# Editing a nanobody against pseudoazurin

The target was pseudoazurin, a small copper-containing electron carrier, here from Alphaproteobacteria. The binder was a nanobody of 121 residues.

Target sequence: MPNRGEAGVMVFEPAFIEAAPGNTLRFIATDRGHNAQGIEGMLPEGAAAFISRPGDDFELTVTKEGIYGVKCTPHFAMGMVALIQVGAADNLDAALDVKHRGKAAGVFENLFAQVRQ

Starting nanobody: QVQLQESGGGLVQPGGSLRLSCAASGRIGGIIRASWFRQAPGKEREFVAVARKSDGWTFYADSVQGRFTVSRDDAKNTVYLQMNSLKPEDTAVYYCAIYLGNRGGRVELYWGQGTQVTVSA

The predicted pose of the binder on its target:
Amino acid sequence: MPNRGEAGVMVFEPAFIEAAPGNTLRFIATDRGHNAQGIEGMLPEGAAAFISRPGDDFELTVTKEGIYGVKCTPHFAMGMVALIQVGAADNLDAALDVKHRGKAAGVFENLFAQVRQ
Amino acid sequence: QVQLQESGGGLVQPGGSLRLSCAASGRIGGIIRASWFRQAPGKEREFVAVARKSDGWTFYADSVQGRFTVSRDDAKNTVYLQMNSLKPEDTAVYYCAIYLGNRGGRVELYWGQGTQVTVSA
Repeated sequence: MPNRGEAGVMVFEPAFIEAAPGNTLRFIATDRGHNAQGIEGMLPEGAAAFISRPGDDFELTVTKEGIYGVKCTPHFAMGMVALIQVGAADNLDAALDVKHRGKAAGVFENLFAQVRQ
Repeated sequence: QVQLQESGGGLVQPGGSLRLSCAASGRIGGIIRASWFRQAPGKEREFVAVARKSDGWTFYADSVQGRFTVSRDDAKNTVYLQMNSLKPEDTAVYYCAIYLGNRGGRVELYWGQGTQVTVSA
């Protein structure tokens, strides 16, 4: 099921998503202040960067296998992040080396623990 | 095949200390990242601490910062969680999670079975 945010909370729901190459994920903006931005260093090699406008629904077609780290730009430090696994997690080592601050670090650790073998 | 053995839990009074161990055995190429999580009755699993091999980075949940220390003994493929100044709210089942790398196209992430820590008078 496509990813979507829930009303007024600082979370993506679900925060961990497994997908296949070619799937399209929909990020539904439940409040005007939320967006979806790909995190530098947490995208598969060759995947395009993305950032949606706050308040807009956003569709992301994932064509490259790997781990996609996603944040809500203004709420990143509060832990509003998500992780998408598209097929094989070939960039997991690189994604794990990205340093995060605040609550995002703990939330990502919980998400990384869900990556499939 | 890799197996994790957690130990060191038990019953302790408030203000006490425990040291949890998570020993990995089998085909261990080296522990790249080790994390501790906990789950109290009726609550969701929560992050506690993480240690990364590449740069020695550690990070702690706010609730345990300054009281808990994660460490590792690479010669024994063992990860530790030193828990000091324990409080009743630290009561939970503690789990280790060990990342060994993406080897042969397979993510090598393993979980321990959990060890109970109970802090009560």

The site lay near the target's C-terminus. It included a helical stretch with Leu92, Asp93, Leu96 and Asp97, a loop containing Lys99, a helix running from Lys103 through Glu109 to Ala113, and the terminal Gln117. The nanobody met it with all three CDRs and part of its framework. Numbering is sequential along each chain and follows no antibody scheme.

All structures and outcomes here came from computer prediction, with no assay behind them. Each mutant was compared with the parent sequence, meaning the best design up to that point.

## Arg106 to Ala

The binder's Arg106, in CDR3, rested against the target's Gln117. Replacing it with Ala gave a predicted gain, and the edit was carried forward.

Ala106 made no lasting contact. Nearby, the binder's Val107 picked up the target's Asp93, while binder Tyr99 let go of Asp93 and Leu92. These shifts did not clearly explain the gain, but they suggested that the long, flexible Arg had been dispensable.

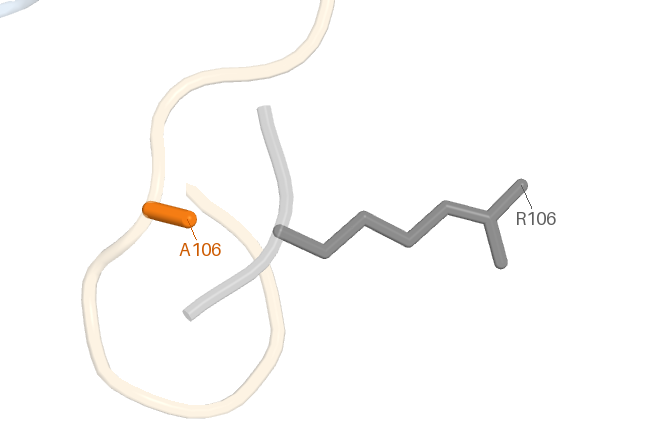
Arg106 to Ala, with the old binder overlaid on the new pose, the old side chain gray and the new one orange; target residues, blue in these close-ups, are too distant to appear. Here and below, any dashes link polar atoms that lie close in one sampled model; the text goes by what most predictions agree on, which may be fewer bonds.

## Arg33 to Tyr, Ser54 to Ile and Phe59 to His

In the parent sequence, Arg33 of CDR1 formed a salt bridge with the target's Glu109, lay against Leu96 and hydrogen-bonded to its backbone. In CDR2, Ser54 hydrogen-bonded to target Asp97, and Phe59 covered target Gly102, Ala105 and Gly106. With all three replaced, computed binding fell sharply.

The mutant could not be placed reliably on the target. Removing polar partners of two acidic residues was a plausible cause, although no single edit could be blamed.

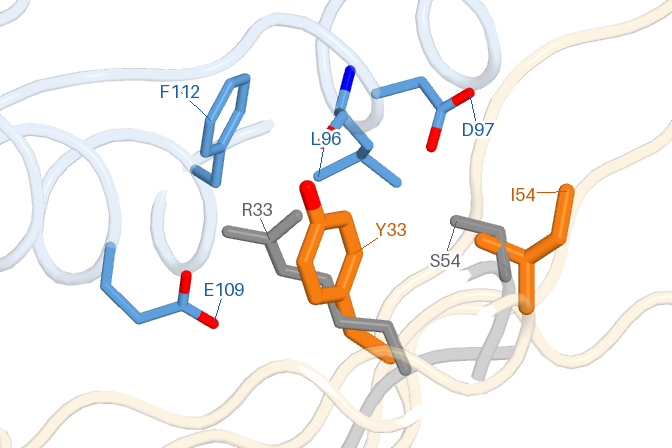
Arg33 to Tyr and Ser54 to Ile, overlaid on the parent's pose with target Leu96, Asp97, Glu109 and Phe112.

## Ser35 to Arg, Phe59 to Pro and Tyr99 to Leu

The binder's Ser35 hydrogen-bonded to the target's Glu109, Phe59 lay over the target surface around Ala105, and Tyr99 in CDR3 leaned on target Leu96. Together these edits produced a large predicted loss.

Again, no dependable pose emerged. Arg may have been too large for the Ser position, and Pro may have distorted the strand following the CDR2 turn, but the combination left the cause open.

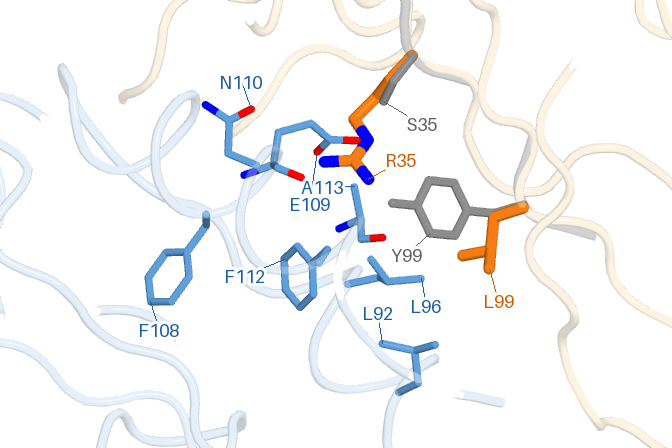
Ser35 to Arg and Tyr99 to Leu, superposed on the parent's pose near target Leu92, Leu96, Glu109 and Phe112.

## Ser35 to Ile

This mutant changed only Ser35, which sat against the target's Glu109 and hydrogen-bonded to it. Predicted binding was much weaker.

Ile35 only grazed Glu109. The binder's Tyr99 regained target Leu92 and Asp93, and binder Arg52 settled against target Lys99, without making up the difference. A branched hydrocarbon cannot donate a hydrogen bond, so the carboxylate had probably been left short of a partner.

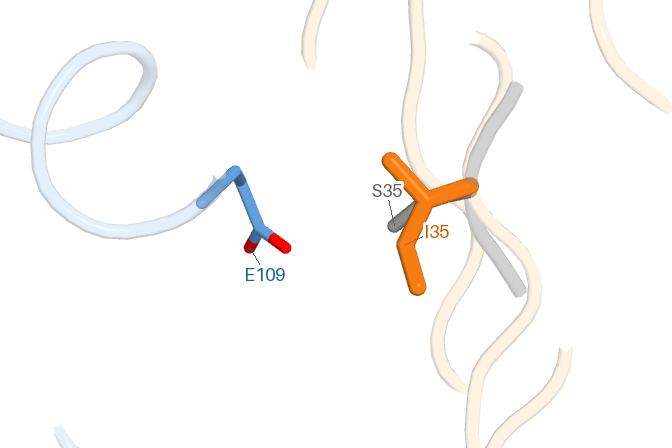
Ser35 to Ile beside the target's Glu109.

## Val50 to Lys

Val50, in the binder's CDR2, also pressed against the target's Glu109. Putting Lys there was expected to hurt badly.

The predicted complex was too uncertain to show contacts. A positive charge near a glutamate looks attractive, but Glu109 already had the binder's Arg33 and Ser35. An enclosed Lys may have paid the cost of shedding water without finding room to pair.

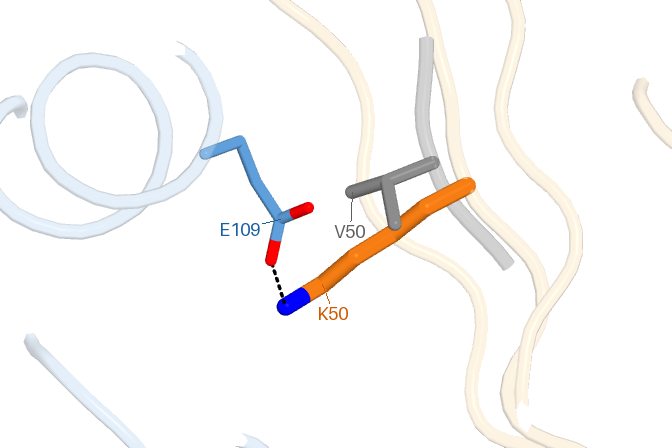
Val50 to Lys, shown with target Glu109.

## Val50 to Leu

The same binder Val50, lying against target Glu109, was next changed to Leu. Computed binding went up, and Leu50 joined Ala106 in the parent sequence.

Leu50 kept the contact with Glu109, although the salt bridge from binder Asp55 to target Lys99 disappeared. The slightly larger side chain probably filled the space better. Glutamate has a hydrocarbon stem as well as a charged tip, and both results at this position fit a preference for nonpolar packing.

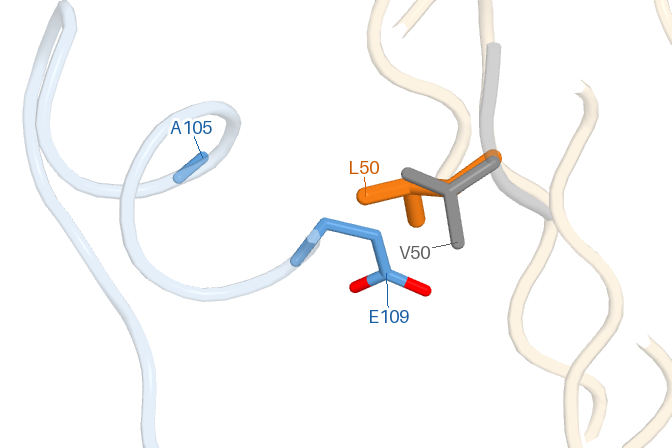
Val50 to Leu with the target's Ala105 and Glu109.

## Ile32 to Pro, Ser54 to Pro and Tyr99 to Phe

The binder's Ile32 brushed target Asp93, Ser54 hydrogen-bonded to target Asp97, and Tyr99 touched target Leu96. The outcome of changing all three was a predicted loss.

Neither proline held a contact, while Phe99 lay against target Glu109, Phe112 and Ala113 instead of Leu96. The binder's Asp55 recovered its salt bridge to target Lys99, but binder Arg52 also came close to that like charge. The missing hydrogen bond, stiffer loops or the shifted ring could each have contributed.

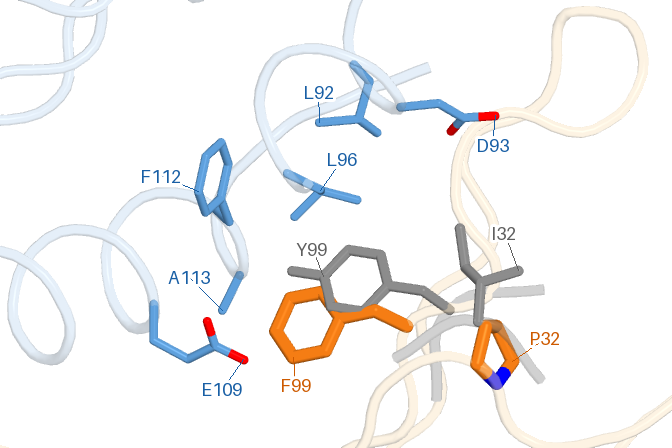
Tyr99 to Phe and Ile32 to Pro, with target Asp93, Leu96, Glu109, Phe112 and Ala113.

## Arg33 to Ser

The binder's Arg33 spanned the site, from the target's Leu96 to its Glu109. When it was shortened to Ser, computed binding dropped steeply.

No trustworthy binding geometry remained. As a lone edit, this showed that the model depended on Arg33, probably because Ser had neither the charge for the salt bridge nor the reach to link the two helices.

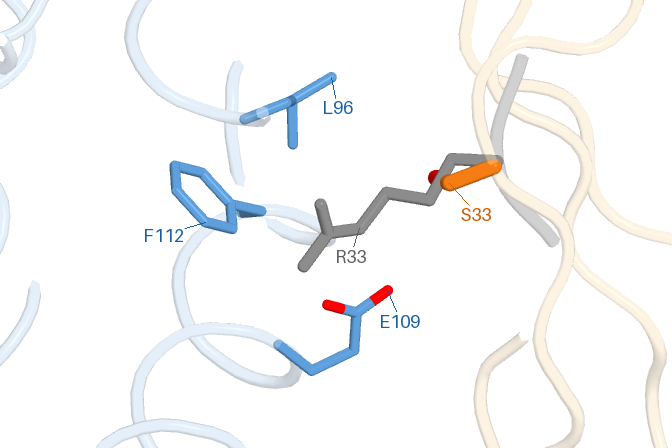
Arg33 to Ser, placed on the parent's pose with target Leu96, Glu109 and Phe112.

## Tyr99 to Lys, Gly105 to Lys and Leu109 to Ile

All three edits fell in the binder's CDR3. Tyr99 contacted target Leu96, Gly105 had no regular partner, and Leu109 touched target Ala113 while its backbone hydrogen-bonded to Gln117. The set was expected to hurt a great deal.

The binder's Lys99 stayed on Leu96 and formed a salt bridge with target Glu109. Its Lys105 and Ile109 only skimmed target Asp93 and Phe112, respectively, and its Ser54 lost the hydrogen bond to target Asp97. Poorer nonpolar packing may have outweighed the new charge pair.

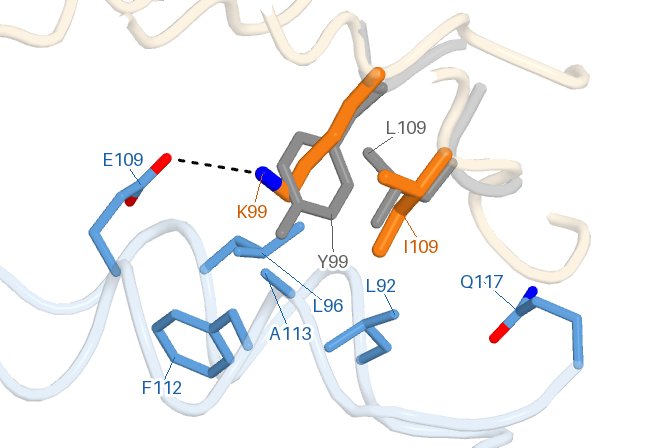
Tyr99 to Lys and Leu109 to Ile among target Leu96, Glu109, Phe112, Ala113 and Gln117.

## Tyr99 to Trp

Here the binder's Tyr99, whose ring lay on target Leu96, became Trp. Predicted binding was essentially unchanged, and the parent sequence kept Tyr.

Trp99 reached across the target's Leu92, Leu96 and Phe112. This hydrophobic patch apparently had room for a larger ring, though covering more of it brought no clear benefit.

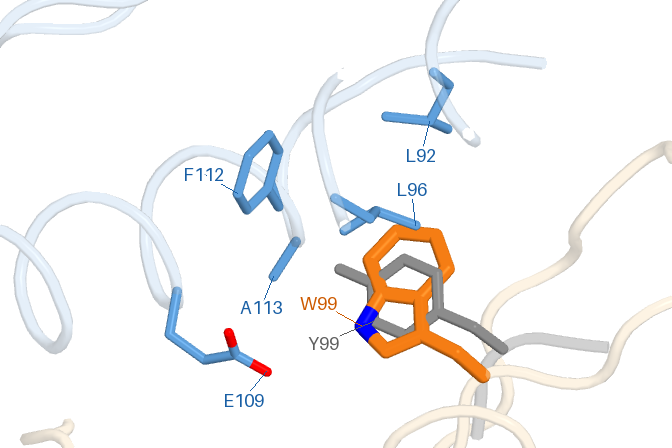
Tyr99 to Trp near target Leu92, Leu96, Glu109, Phe112 and Ala113.

## Ser54 to Lys, Gly101 to Lys and Glu108 to Asn

The binder's Ser54 hydrogen-bonded to target Asp97. In CDR3, Gly101 made no consistent contact, and Glu108 lightly touched target Gln117. Predicted binding was stronger with these edits, and all three entered the parent sequence.

Lys54 formed a salt bridge with Asp97, Lys101 formed one with target Asp93, and Asn108 stayed marginal. The binder's Trp57 gained contact with target Lys99, while Val107 lost its backbone hydrogen bond to Gln117. Each edit made the binder more positive, which likely suited this acidic helix, but their individual contributions were not separated.

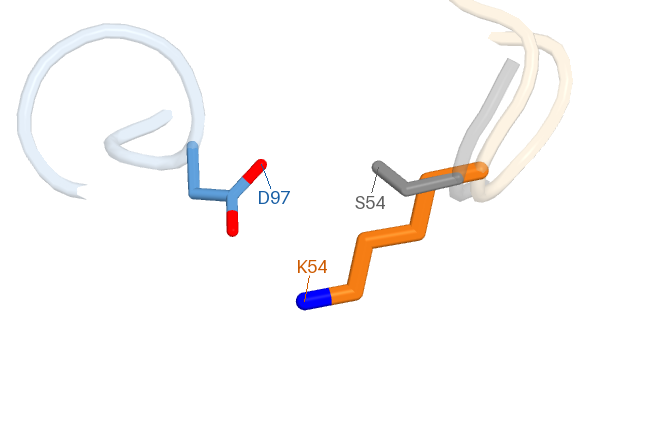
Ser54 to Lys with the target's Asp97.

## Ser35 to Lys

On this updated parent sequence, the binder's Ser35 still hydrogen-bonded to target Glu109. Lys in its place caused a large predicted loss.

The model found no convincing pose. Since Ile had also fared badly, the position seemed to need a small polar group, with an opposite charge unable to compensate for poor fit.

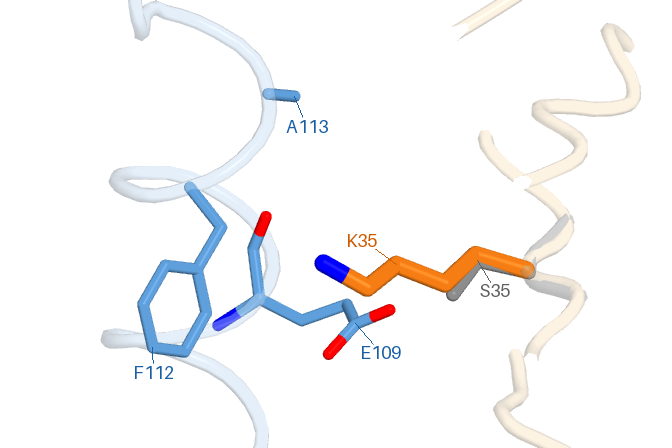
Ser35 to Lys, overlaid on the parent's pose beside target Glu109, Phe112 and Ala113.

## Tyr99 to Lys

This time the binder's Tyr99, still resting on target Leu96, was changed to Lys alone. Computed binding went far down.

Lys99 again touched Leu96 and paired with target Glu109, and binder Val107 recovered its backbone hydrogen bond to target Gln117. The edit was thus damaging by itself despite the added salt bridge. Given that Trp was tolerated, the likely problem was exchanging a broad ring for a thin, charged chain beside a hydrophobic patch.

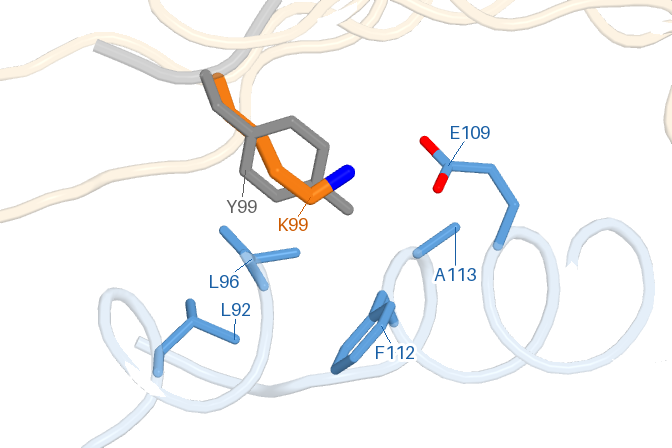
Tyr99 to Lys alongside target Leu92, Leu96, Glu109, Phe112 and Ala113.

## Arg52 to Ile

Arg52, in the binder's CDR2, lay against target Asp97 and hydrogen-bonded to the backbone of Leu96 and Asp97. The Ile mutant had much weaker predicted binding.

Ile52 touched target Asp97, Val98 and Lys99 but could not supply those hydrogen bonds. The binder's Lys54 also lost its salt bridge, and Leu50 came away from target Glu109. Arg52 had probably been holding CDR2 in place by binding the exposed carbonyls at the end of the target helix.

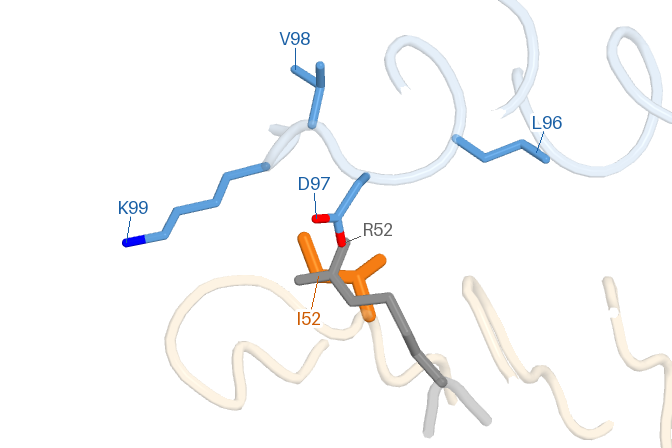
Arg52 to Ile with target Leu96, Asp97, Val98 and Lys99.

## Arg33 to Tyr, Phe59 to Asn and Tyr99 to His

The binder's Arg33 linked target Leu96 and Glu109, Phe59 covered target Gly102 and Ala105, and Tyr99 met Leu96. This combination led to a heavy predicted loss.

Tyr33 preserved the backbone hydrogen bond to Leu96 and touched Glu109, but without a salt bridge. Asn59 kept only Ala105, His99 remained on Leu96, and binder Trp111 left target Ala113. Losing the charge at position 33 would fit the earlier Ser result, though the other edits may have shared the blame.

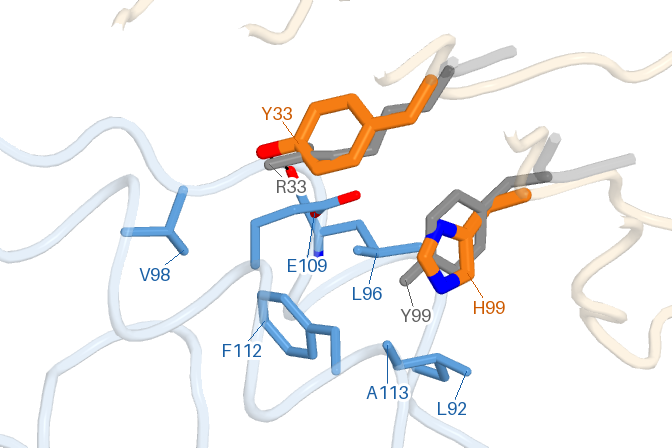
Arg33 to Tyr and Tyr99 to His, with target Leu92, Leu96, Glu109 and Phe112.

## Phe59 to Val

The binder's Phe59, lying over target Gly102 and Ala105, was reduced to Val. Computed binding hardly moved, so the parent sequence stayed as it was.

Val59 retained Ala105, and binder Val107 slipped off target Leu92. A smaller nonpolar side chain seemed sufficient here, so losing the ring was unlikely to be the whole explanation for the earlier mutants that included this position.

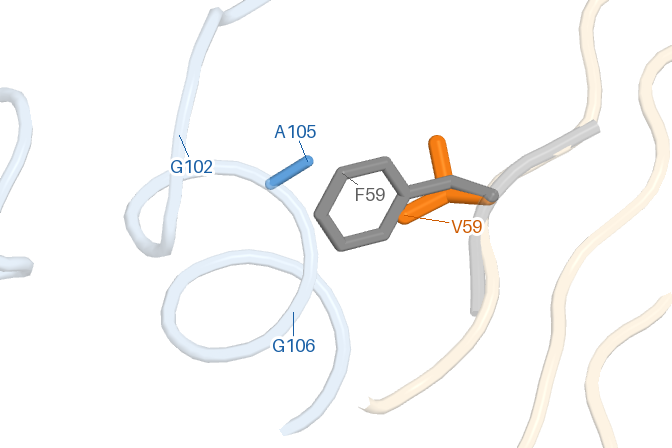
Phe59 to Val next to target Gly102, Ala105 and Gly106.

## Ser35 to Leu, Arg52 to Asn and Tyr99 to Trp

The binder's Ser35 hydrogen-bonded to target Glu109, Arg52 held the target backbone at Leu96 and Asp97, and Tyr99 sat on Leu96. Taken together, the edits were expected to hurt.

Leu35 touched Glu109 without a hydrogen bond, and Asn52 had no stable contact. Trp99 covered target Leu92, Leu96 and Phe112 and hydrogen-bonded to Glu109. Trp had been neutral in an earlier parent sequence, so suspicion fell on the other two edits. Its new hydrogen bond might explain why the loss was milder than with Ile at 35 or 52, but that was untested.

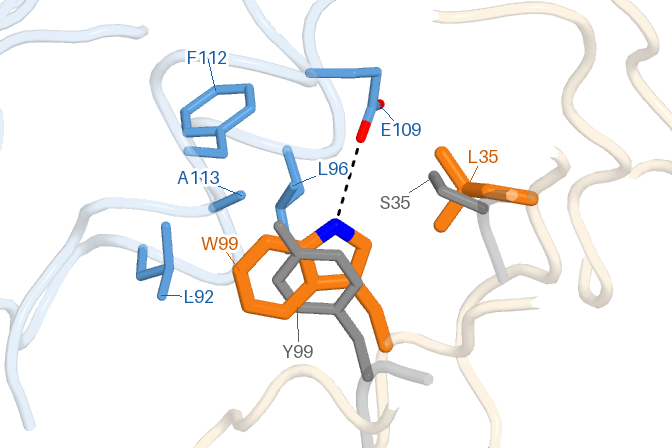
Tyr99 to Trp and Ser35 to Leu, with target Leu92, Leu96, Glu109 and Phe112.

## Arg33 to Val, Lys54 to Arg and Gly105 to Asp

The binder's Arg33 engaged target Leu96 and Glu109, Lys54 paired with target Asp97, and Gly105 was free of lasting contacts. Predicted binding for this mutant was far weaker.

Val33 scarcely reached Leu96 or Glu109, and Asp105 found no partner. Arg54 kept the salt bridge to Asp97 and added a hydrogen bond to its backbone, while binder Tyr99 gained hydrogen bonds to the target backbone at Phe112 and Ala113. The loss of Arg33 was the likeliest cause, although it was not isolated here.

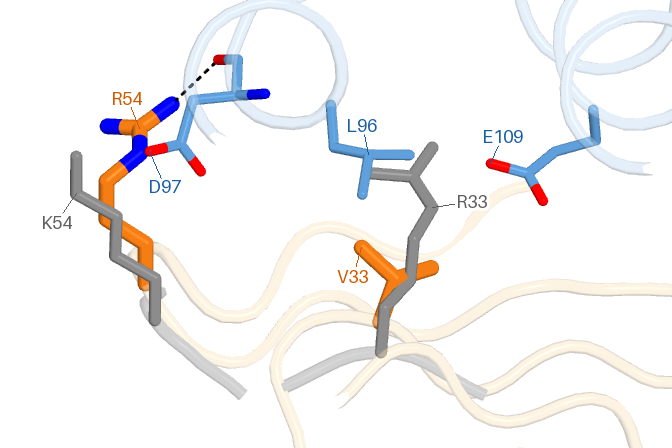
Arg33 to Val and Lys54 to Arg, with target Leu96, Asp97 and Glu109.

## The resulting design

The best design overall carried Val50 to Leu, Ser54 to Lys, Gly101 to Lys, Arg106 to Ala and Glu108 to Asn. Its predicted binding was much stronger than that of the starting nanobody, and its interface was modelled with confidence.

Final sequence: QVQLQESGGGLVQPGGSLRLSCAASGRIGGIIRASWFRQAPGKEREFVALARKKDGWTFYADSVQGRFTVSRDDAKNTVYLQMNSLKPEDTAVYYCAIYLKNRGGAVNLYWGQGTQVTVSA

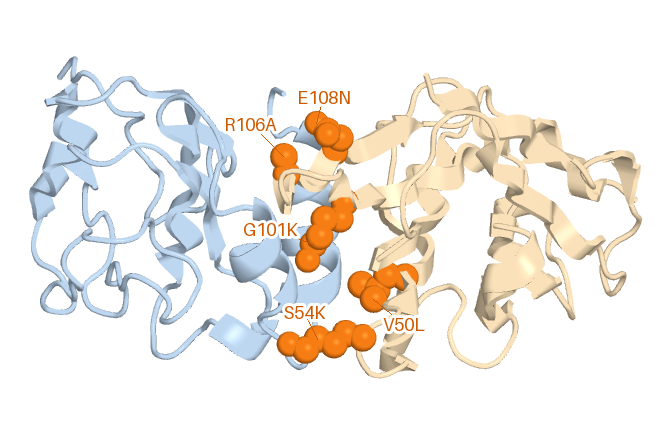
The whole final complex, with the target pale blue, the binder pale orange and the side chains that differ from the start as orange spheres.

## What this target wants from a binder

The predictions favored an interface built around the target's Glu109 and Leu96. The binder's Arg33 linked them, a small polar Ser35 hydrogen-bonded to the glutamate, and nonpolar Leu50, with framework Phe37 and Phe47, enclosed it. Arg52 held the target backbone at Leu96 and Asp97.

Against target Leu96, the predictions favored a large aromatic residue at binder position 99, either Tyr or Trp. Position 59 accepted Phe or Val, and position 106 did better as Ala than as Arg. Lysines at 54 and 101, facing target Asp97 and Asp93, were favored as part of a set with Asn108.

The edits to avoid, by these predictions, were replacing Arg33 or Arg52, enlarging Ser35, and putting Lys at 35, 50 or 99. Added positive charge appeared to suit the aspartates at the edge of the site, but each lysine placed near the already partnered Glu109 gave a large predicted loss.